Side-chain changes in an antibody against a DUF1491 protein

The target was a DUF1491 domain-containing protein from Rhodobacterales.

Target sequence: MSEIGMTLSRLSSDSWISSYRQHLQLEGIPFYILKKGNSVAGSILIKVSMSGDLAKVYHNVLDAKGDSNWDVLIEGNHEEIDKSLERQISFDSDLWLLEVEEKEGKCLLDKPFLKRG

Starting antibody Fv, numbered sequentially along each chain: VH: DVQLQESGPSLVKPSQTLSLTCSVTGDSIRFIPWSWIRKFPGNRLEYMGYVTPTGSAIYNPSLKSRISITRDTSKNQYYLDLNSVTTEDTATYYCANKNLKYWGQGTLVTVSA VL: DIVLTQSPATLSVTPGNSVSLSCRASQSVGAGLHWYQQKSHESPRLLIKYADQLVSGIPSRFRGRGRGTRFRLSINSVETEDFGMYFCQQSLLSIKTFGGGTKLEIK

A model of the two together, with the target as the first chain:
């Protein structure tokens, strides 16, 4: 990814989240902000709640080439995930915690315009 | 309340594997990502990588073929293994959480024949 | 790689005077730059997060400014406890990088 392309992809955290919410609304996918973080550059964790007491938490992995991917940070049942998220907040109070509810795990994080954090 | 402490050898011979342990007290390591950082003579700091709650790790590309970061949640410890060391790996090694809020005291490792 | 270049390497100052330290990034990090202080035989201590946000418990004489590729840390009326090493650190990428440091020493 070129340096020019990286400039726009580094939106503030709250602007990126607003854009993500809008794309999910167009697909009819429920979205919630579980905890607000630092609006400028707070890291974003996304819990995707699926059927069968299963959830995955995604975090953004960005390298020096500008490659941005959302990777699974933790997965498990809701109890384990929620405990992990509580601990994550205690170590980083600037975190944003988002939740997406979709039975099969569809969360749009594979779309190019959402790969940049 | 959270405390991190590095342990391991202070002297390692060239070509050997440097192995360090970070013991964490005051909280479980299971739920957050944990990192290793080193400080070279001359005060240059290098972020080596981190291990996630899934047990997977993300490594500094400069170290990728030589580094392994693993954990044992039953012992509340995580580990650094750095293979094929040279004298250029002489540094003070720190454990820390991923966002570098909590740091260990650091342990000096000298690589010398 | 995002290379962070700090200047000057050493800064000699008489207590009571003010100083300014520079950090330049090889490519934009937005506001994702932090400042650390490290005194002899201690672990680094976070001073400023996200370029200009003072960390709780850090004296207000520390101030950060900048965005993109150019950042500064200023210390108004340096106190004897402020001498030591100062590092900038980018937090945009998953693998962090640090500047080479500025040693603040008594003149």
């Amino acid at each position: 990814m070129s340096e020019i392309g990286m400039t726009l992809s580094r939106l503030s955290s709250d602007s990126w989240i607003s854009s993500y919410r809008q794309h999910l609304q167009l697909e009819g996918i429920p979205f919630y902000i579980l905890k607000k973080g630092n609006s400028v550059a707070g890291s974003i964790l996304i819990k995707v709640s699926m059927s069968g007491d299963l959830a995955k938490v995604y975090h953004n992995v960005l390298d020096a080439k500008g490659d941005s991917n959302w990777d699974v940070l933790i997965e498990g049942n809701h109890e384990e995930i929620d405990k992990s998220l509580e601990r994550q907040i205690s170590f980083d109070s600037d975190l944003w915690l988002l939740e997406v509810e979709e039975k099969e795990g569809k969360c749009l994080l594979d779309k190019p315009f959402l790969k940049r954090g | 309340d959270v405390q991190l402490q590095e342990s391991g050898p202070s002297l390692v011979k060239p070509s050997q594997t440097l192995s360090l342990t970070c013991s964490v007290t005051g909280d479980s390591i299971r739920f957050i990502p944990w990192s290793w950082i080193r400080k070279f003579p001359g005060n240059r700091l290098e972020y080596m990588g981190y291990v996630t709650p899934t047990g997977s790790a993300i490594y500094n590309p400069s170290l990728k073929s030589r580094i392994s970061i693993t954990r044992d949640t039953s012992k509340n410890q995580y580990y650094l293994d750095l293979n094929s060391v040279t004298t250029e790996d002489t540094a003070t090694y720190y454990c820390a959480n991923k966002n570098l809020k909590y740091w260990g005291q650091g342990t000096l490792v000298t690589v010398s024949a | 790689d995002i290379v962070l270049t700090q200047s000057p390497a050493t800064l000699s100052v008489t207590p009571g005077n003010s100083v300014s330290l520079s950090c330049r990034a090889s490519q934009s990090v937005g506001a994702g730059l932090h400042w650390y202080q490290q005194k002899s035989h201690e672990s680094p201590r976070l001073l400023i997060k996200y370029a200009d946000q003072l960390v709780s418990g850090i004296p207000s004489r520390f101030r950060g400014r900048g965005r993109g590729t150019r950042f500064r840390l200023s210390i108004n009326s340096v106190e004897t406890e402020d001498f030591g090493m100062y590092f900038c650190q980018q937090s945009l990428l998953s693998i962090k990088t640090f500047g080479g440091g500025t040693k603040l020493e008594i003149k």

All structures and outcomes here were computed, and none was tested experimentally.

The first mutant carried heavy-chain R30Y. In the starting design, which served as the current lead, R30 formed a salt bridge with target E80. The change yielded a binder predicted to grip the target about as firmly. Tyrosine hydrogen-bonded to E80, while heavy-chain N99 lost its hydrogen bond to target D92. A positive charge at position 30 seemed dispensable.

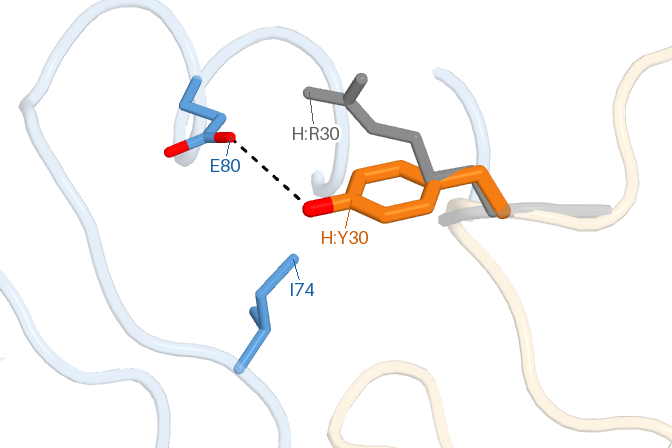
Heavy-chain R30Y near target I74 and E80, with the old side chain gray, the new one orange and target residues blue. In every panel, a dashed line is a polar contact in that particular model; the description keeps to bonds found in a majority of the models.

Heavy-chain R30K replaced the same partner of target E80 with a shorter cation. Judged against the current lead, its modelled hold was neither firmer nor looser. Lysine made no lasting contact with the target, suggesting that the salt bridge contributed little. R30 stayed.

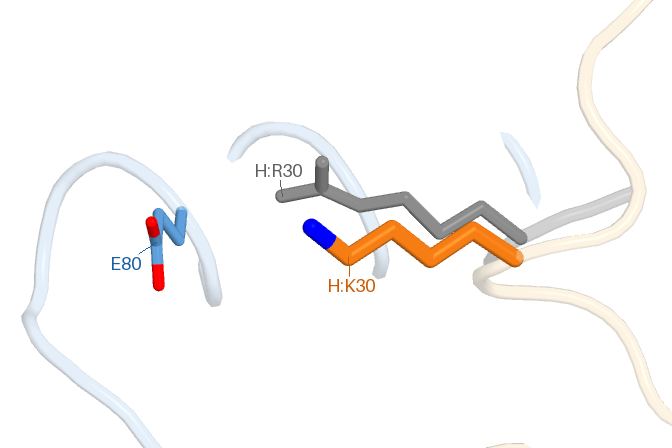
Heavy-chain R30K near target E80.

Heavy-chain Y102F removed the hydroxyl from a ring that rested against target F91. Binding-wise, the mutant was predicted to be essentially unchanged. Phenylalanine kept the contact, so the ring probably sufficed.

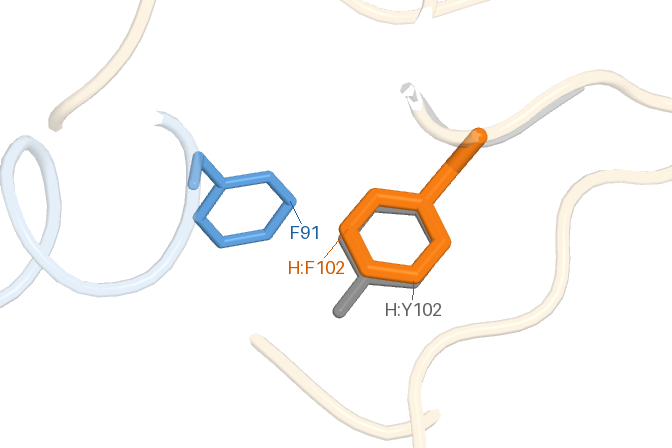
Heavy-chain Y102F beside target F91.

Light-chain L92F enlarged a residue that touched target R10 and L62. The computed binding call was no change. Phenylalanine reached L62 but no longer R10, and its extra bulk brought no apparent benefit.

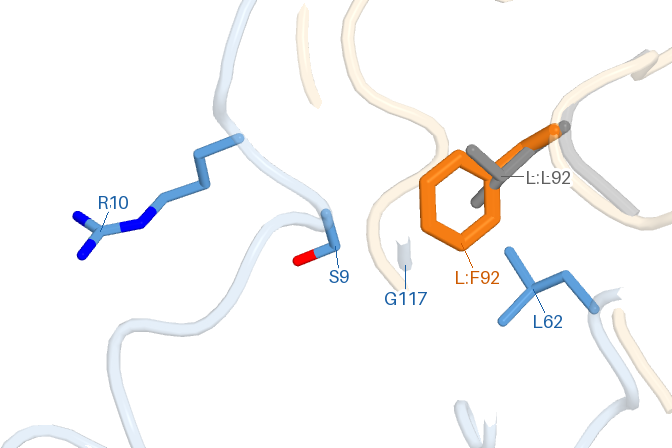
Light-chain L92F with target S9, R10, L62 and G117.

Heavy-chain P53S altered a CDR-H2 proline lying against target L73 and I74. In the prediction, the binder ended up binding worse. Serine still touched I74 and hydrogen-bonded to the L73 backbone, but heavy-chain T54 lost its own backbone bond to L73, and contacts shifted in CDR-H1. The new polar bonds apparently could not replace a rigid, nonpolar ring.

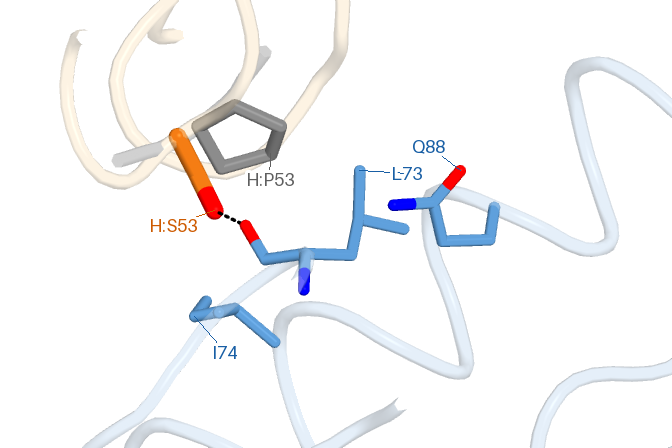
Heavy-chain P53S with target L73, I74 and Q88.

Heavy-chain F31I exchanged an aromatic ring for a smaller, branched side chain. F31 lay along target K83, S84 and R87 in a helix, its backbone hydrogen-bonding to S84 and Q88. This mutant was expected to grip less firmly than the current lead. Isoleucine lost K83 and the bond to Q88. Heavy-chain R30 and N99 also lost their bonds to target E80 and D92, although light-chain S94 gained one to target N60. Isoleucine probably covered too little of the helix.

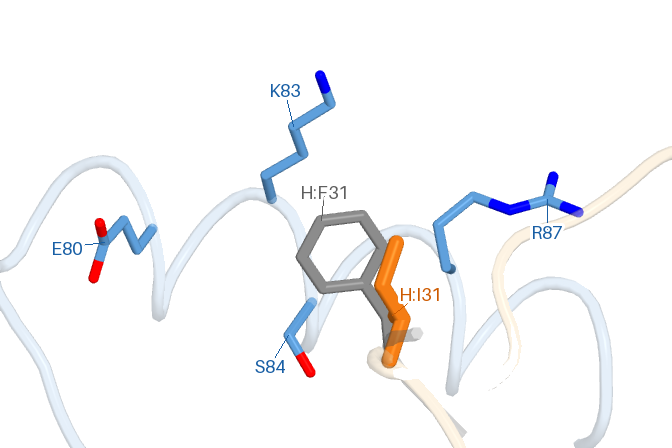
Heavy-chain F31I with target E80, K83, S84 and R87.

Heavy-chain Y50H put a smaller, more polar ring in place of the tyrosine touching target H59. The mutant's predicted hold was far looser. Histidine had no stable target contact. Heavy-chain D27 also left target F91, and heavy-chain T54 and N99 lost their hydrogen bonds to target L73 and D92. Such scattered losses suggested that tyrosine helped seat the whole heavy chain.

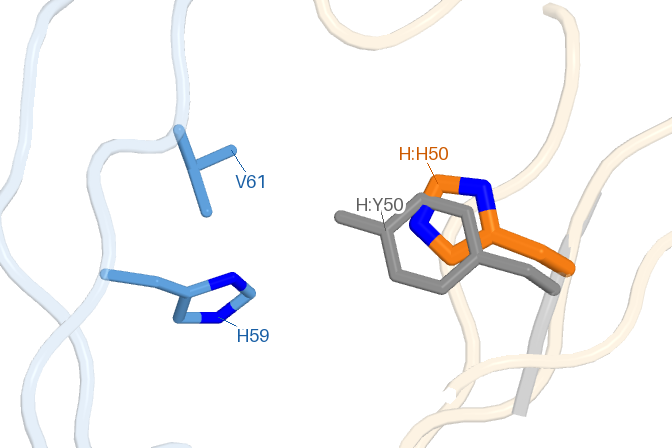
Heavy-chain Y50H near target H59 and V61.

Heavy-chain T52F introduced a large ring where threonine touched target L73. Binding was computed to be about the same. Phenylalanine kept L73 and reached target H59 as well, so an added contact did not necessarily bring an advantage.

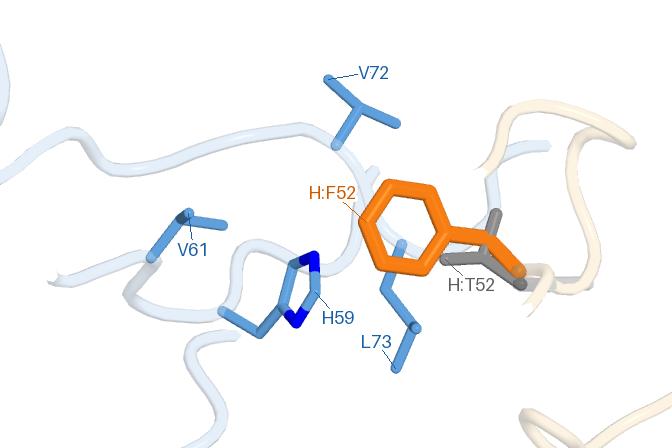
Heavy-chain T52F with target H59, V61, V72 and L73.

Heavy-chain T52L offered an aliphatic replacement for the same neighbor of target L73. The predicted binding call was again no change. Leucine met target H59 instead of L73, perhaps trading one contact for another of similar worth. T52 remained in the current lead.

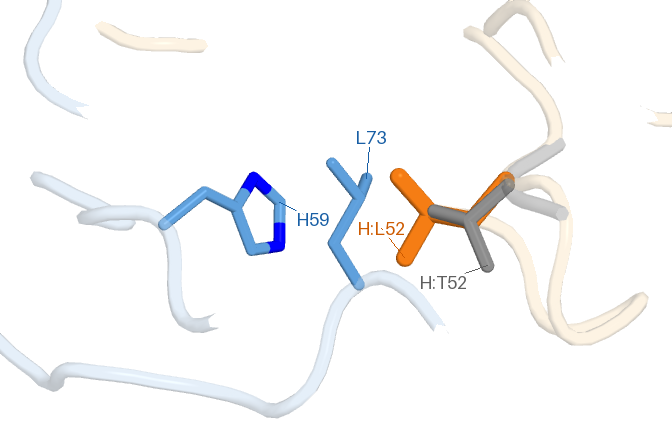
Heavy-chain T52L with target H59 and L73.

Heavy-chain P53Q placed a long polar side chain where proline met target L73 and I74. The modelled binder ended up binding worse. Glutamine touched L73 and hydrogen-bonded to target Q88, but left I74. Heavy-chain F31 lost its bond to Q88, T54 its backbone bond to L73, and R30 its salt bridge with E80. As with serine, a flexible polar residue seemed to unsettle the surrounding loops.

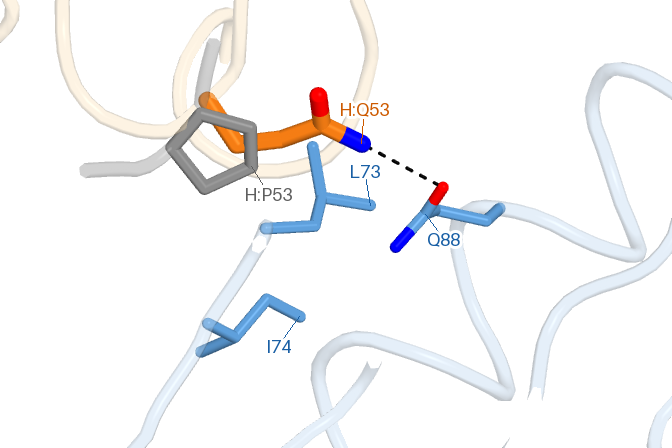
Heavy-chain P53Q with target L73, I74 and Q88.

Heavy-chain F31W enlarged the ring lying along target K83, S84 and R87. It yielded a binder predicted to grip more firmly than the current lead. Tryptophan preserved those contacts and the backbone hydrogen bonds to S84 and Q88, and extended to target I74 on a nearby strand. Together with the isoleucine result, this suggested a preference for a broad aromatic surface. The F31W mutant became the current lead.

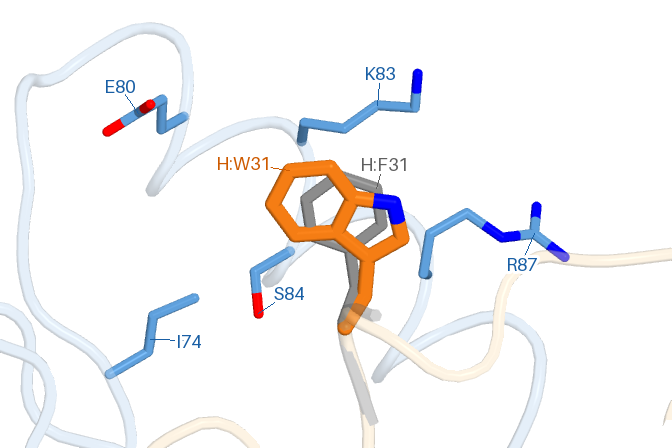
Heavy-chain F31W with target I74, E80, K83, S84 and R87.

Heavy-chain P53A, made with W31 in place, put a small nonpolar residue at the proline touching target L73 and I74. Judged against the current lead, the computed hold was far looser. Alanine kept only I74, and heavy-chain D27 left target F91. New contacts from heavy-chain T54 to target I74 and light-chain L92 to target R10 did not compensate. Since serine, glutamine and alanine all fared worse, proline's ring shape and backbone restraint probably mattered beyond nonpolar character alone.

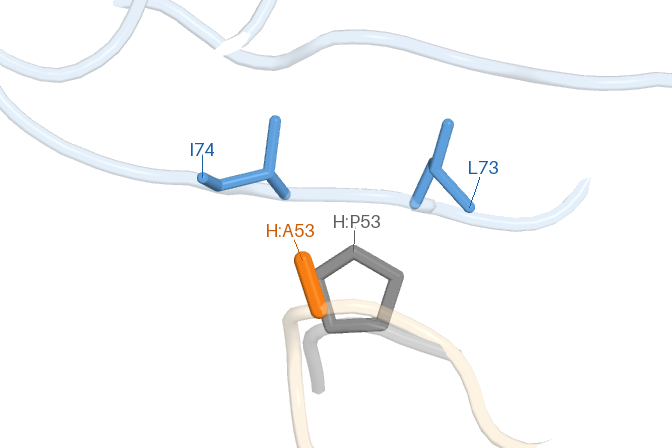
Heavy-chain P53A with target L73 and I74.

Light-chain Q27F changed a residue that only grazed target A64. Binding-wise, the mutant was predicted to be about unchanged. Phenylalanine reached target M6 and L8, and light-chain L92 also met L8. These residues lay near the target's N-terminus, where possible flexibility may have limited the value of new contacts.

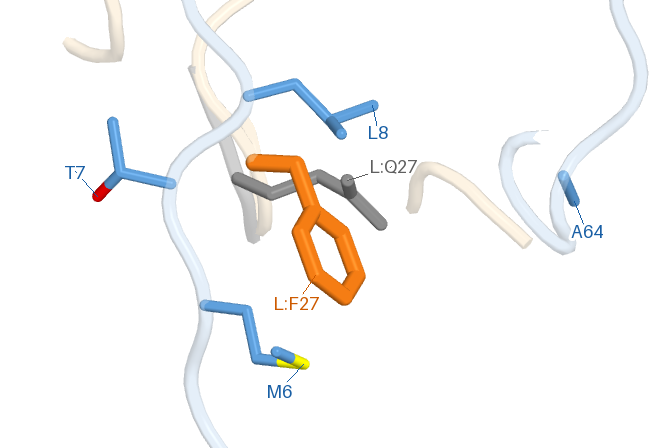
Light-chain Q27F with target M6, T7, L8 and A64.

Heavy-chain K101M removed the charge from a side chain that leaned on target F91 in the current lead. The modelled binding call was no change. Methionine only brushed F91, and light-chain Q53 lost its hydrogen bond to target N38. Neither that bond nor the lysine's charge appeared essential.

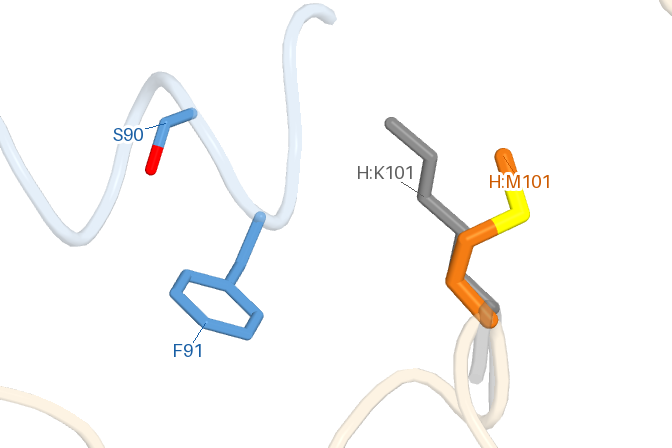
Heavy-chain K101M with target S90 and F91.

Heavy-chain T52V swapped a hydroxyl for a methyl group on the threonine touching target L73. As for binding, the mutant was predicted to end up better than the current lead. Valine kept L73, and light-chain L92 regained contact with target R10. The contacts alone did little to explain the gain. Valine plausibly suited the nonpolar L73 while preserving threonine's compact, branched shape, which phenylalanine and leucine lacked, though those were tested before F31W. The F31W/T52V mutant became the current lead.

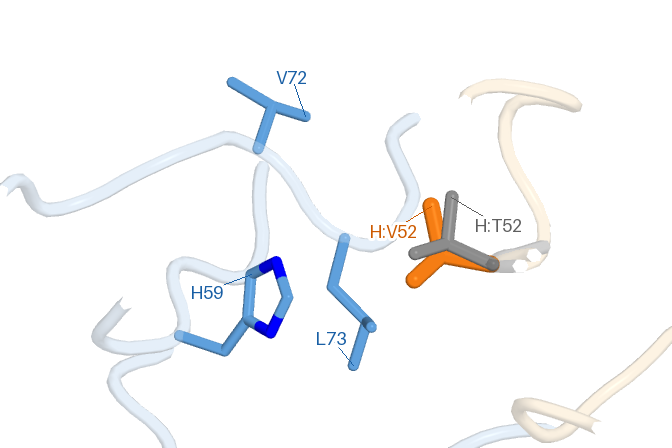
Heavy-chain T52V with target H59, V72 and L73.

Heavy-chain T54K lengthened a residue that touched target V72 and L73 and shared a backbone hydrogen bond with L73. It yielded a binder expected to grip about as firmly as the current lead. Lysine preserved all these interactions. Heavy-chain Y50 gained a hydrogen bond to target H59, while light-chain L92 lost target R10. The position probably tolerated the change because a bond between backbones needs no particular side chain. T54 was retained.

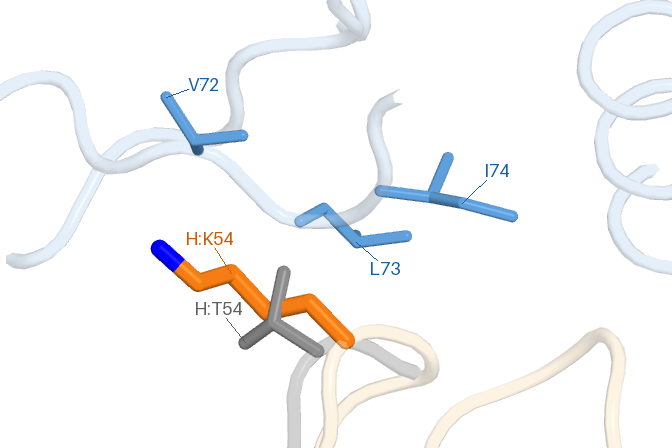
Heavy-chain T54K with target V72, L73 and I74.

The best design overall was heavy-chain F31W/T52V, with the light chain unaltered. It was predicted to bind far better than the starting antibody, and its interface was modelled with confidence.

Final sequence: VH: DVQLQESGPSLVKPSQTLSLTCSVTGDSIRWIPWSWIRKFPGNRLEYMGYVVPTGSAIYNPSLKSRISITRDTSKNQYYLDLNSVTTEDTATYYCANKNLKYWGQGTLVTVSA VL: DIVLTQSPATLSVTPGNSVSLSCRASQSVGAGLHWYQQKSHESPRLLIKYADQLVSGIPSRFRGRGRGTRFRLSINSVETEDFGMYFCQQSLLSIKTFGGGTKLEIK

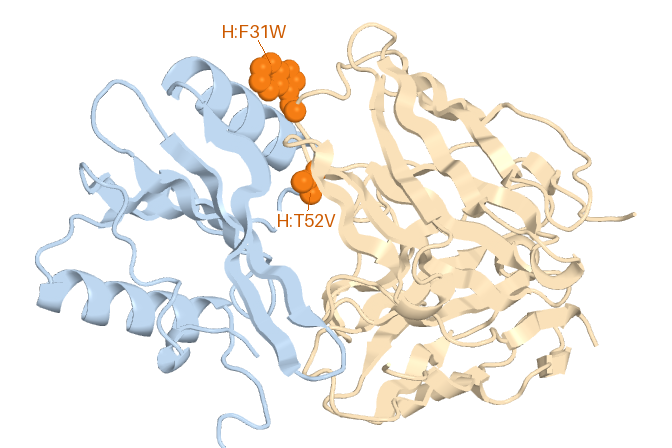
The final complex, with the target pale blue, the binder pale orange and the side chains that differ from the start as orange spheres.

Against this target, the predictions favored close-fitting aromatic and nonpolar side chains in the first two heavy-chain loops. Position 31 did best with tryptophan, spanning target I74 and the helix from E80 to R87. Along the strands bearing target H59, L73 and I74, the preferred heavy-chain residues were tyrosine at 50, compact valine at 52 and proline at 53, with the backbone of 54 bonded to L73.

Target F91 sat among heavy-chain V2, D27, I32, W34, N97, K101 and Y102, and D27 also formed a salt bridge with target R87. Light-chain residues 92 to 94 lay along target V61 to A64, while light-chain K49 and Y50 met target D94. Most of these positions were never varied, so their ideal side chains remained unknown.

The predictions argued against shrinking heavy-chain 31 to isoleucine, putting histidine at heavy-chain 50 or replacing heavy-chain P53. The changes tried at heavy-chain 30, 54, 101 and 102 and light-chain 27 and 92 were tolerated without gain, even when they added contacts.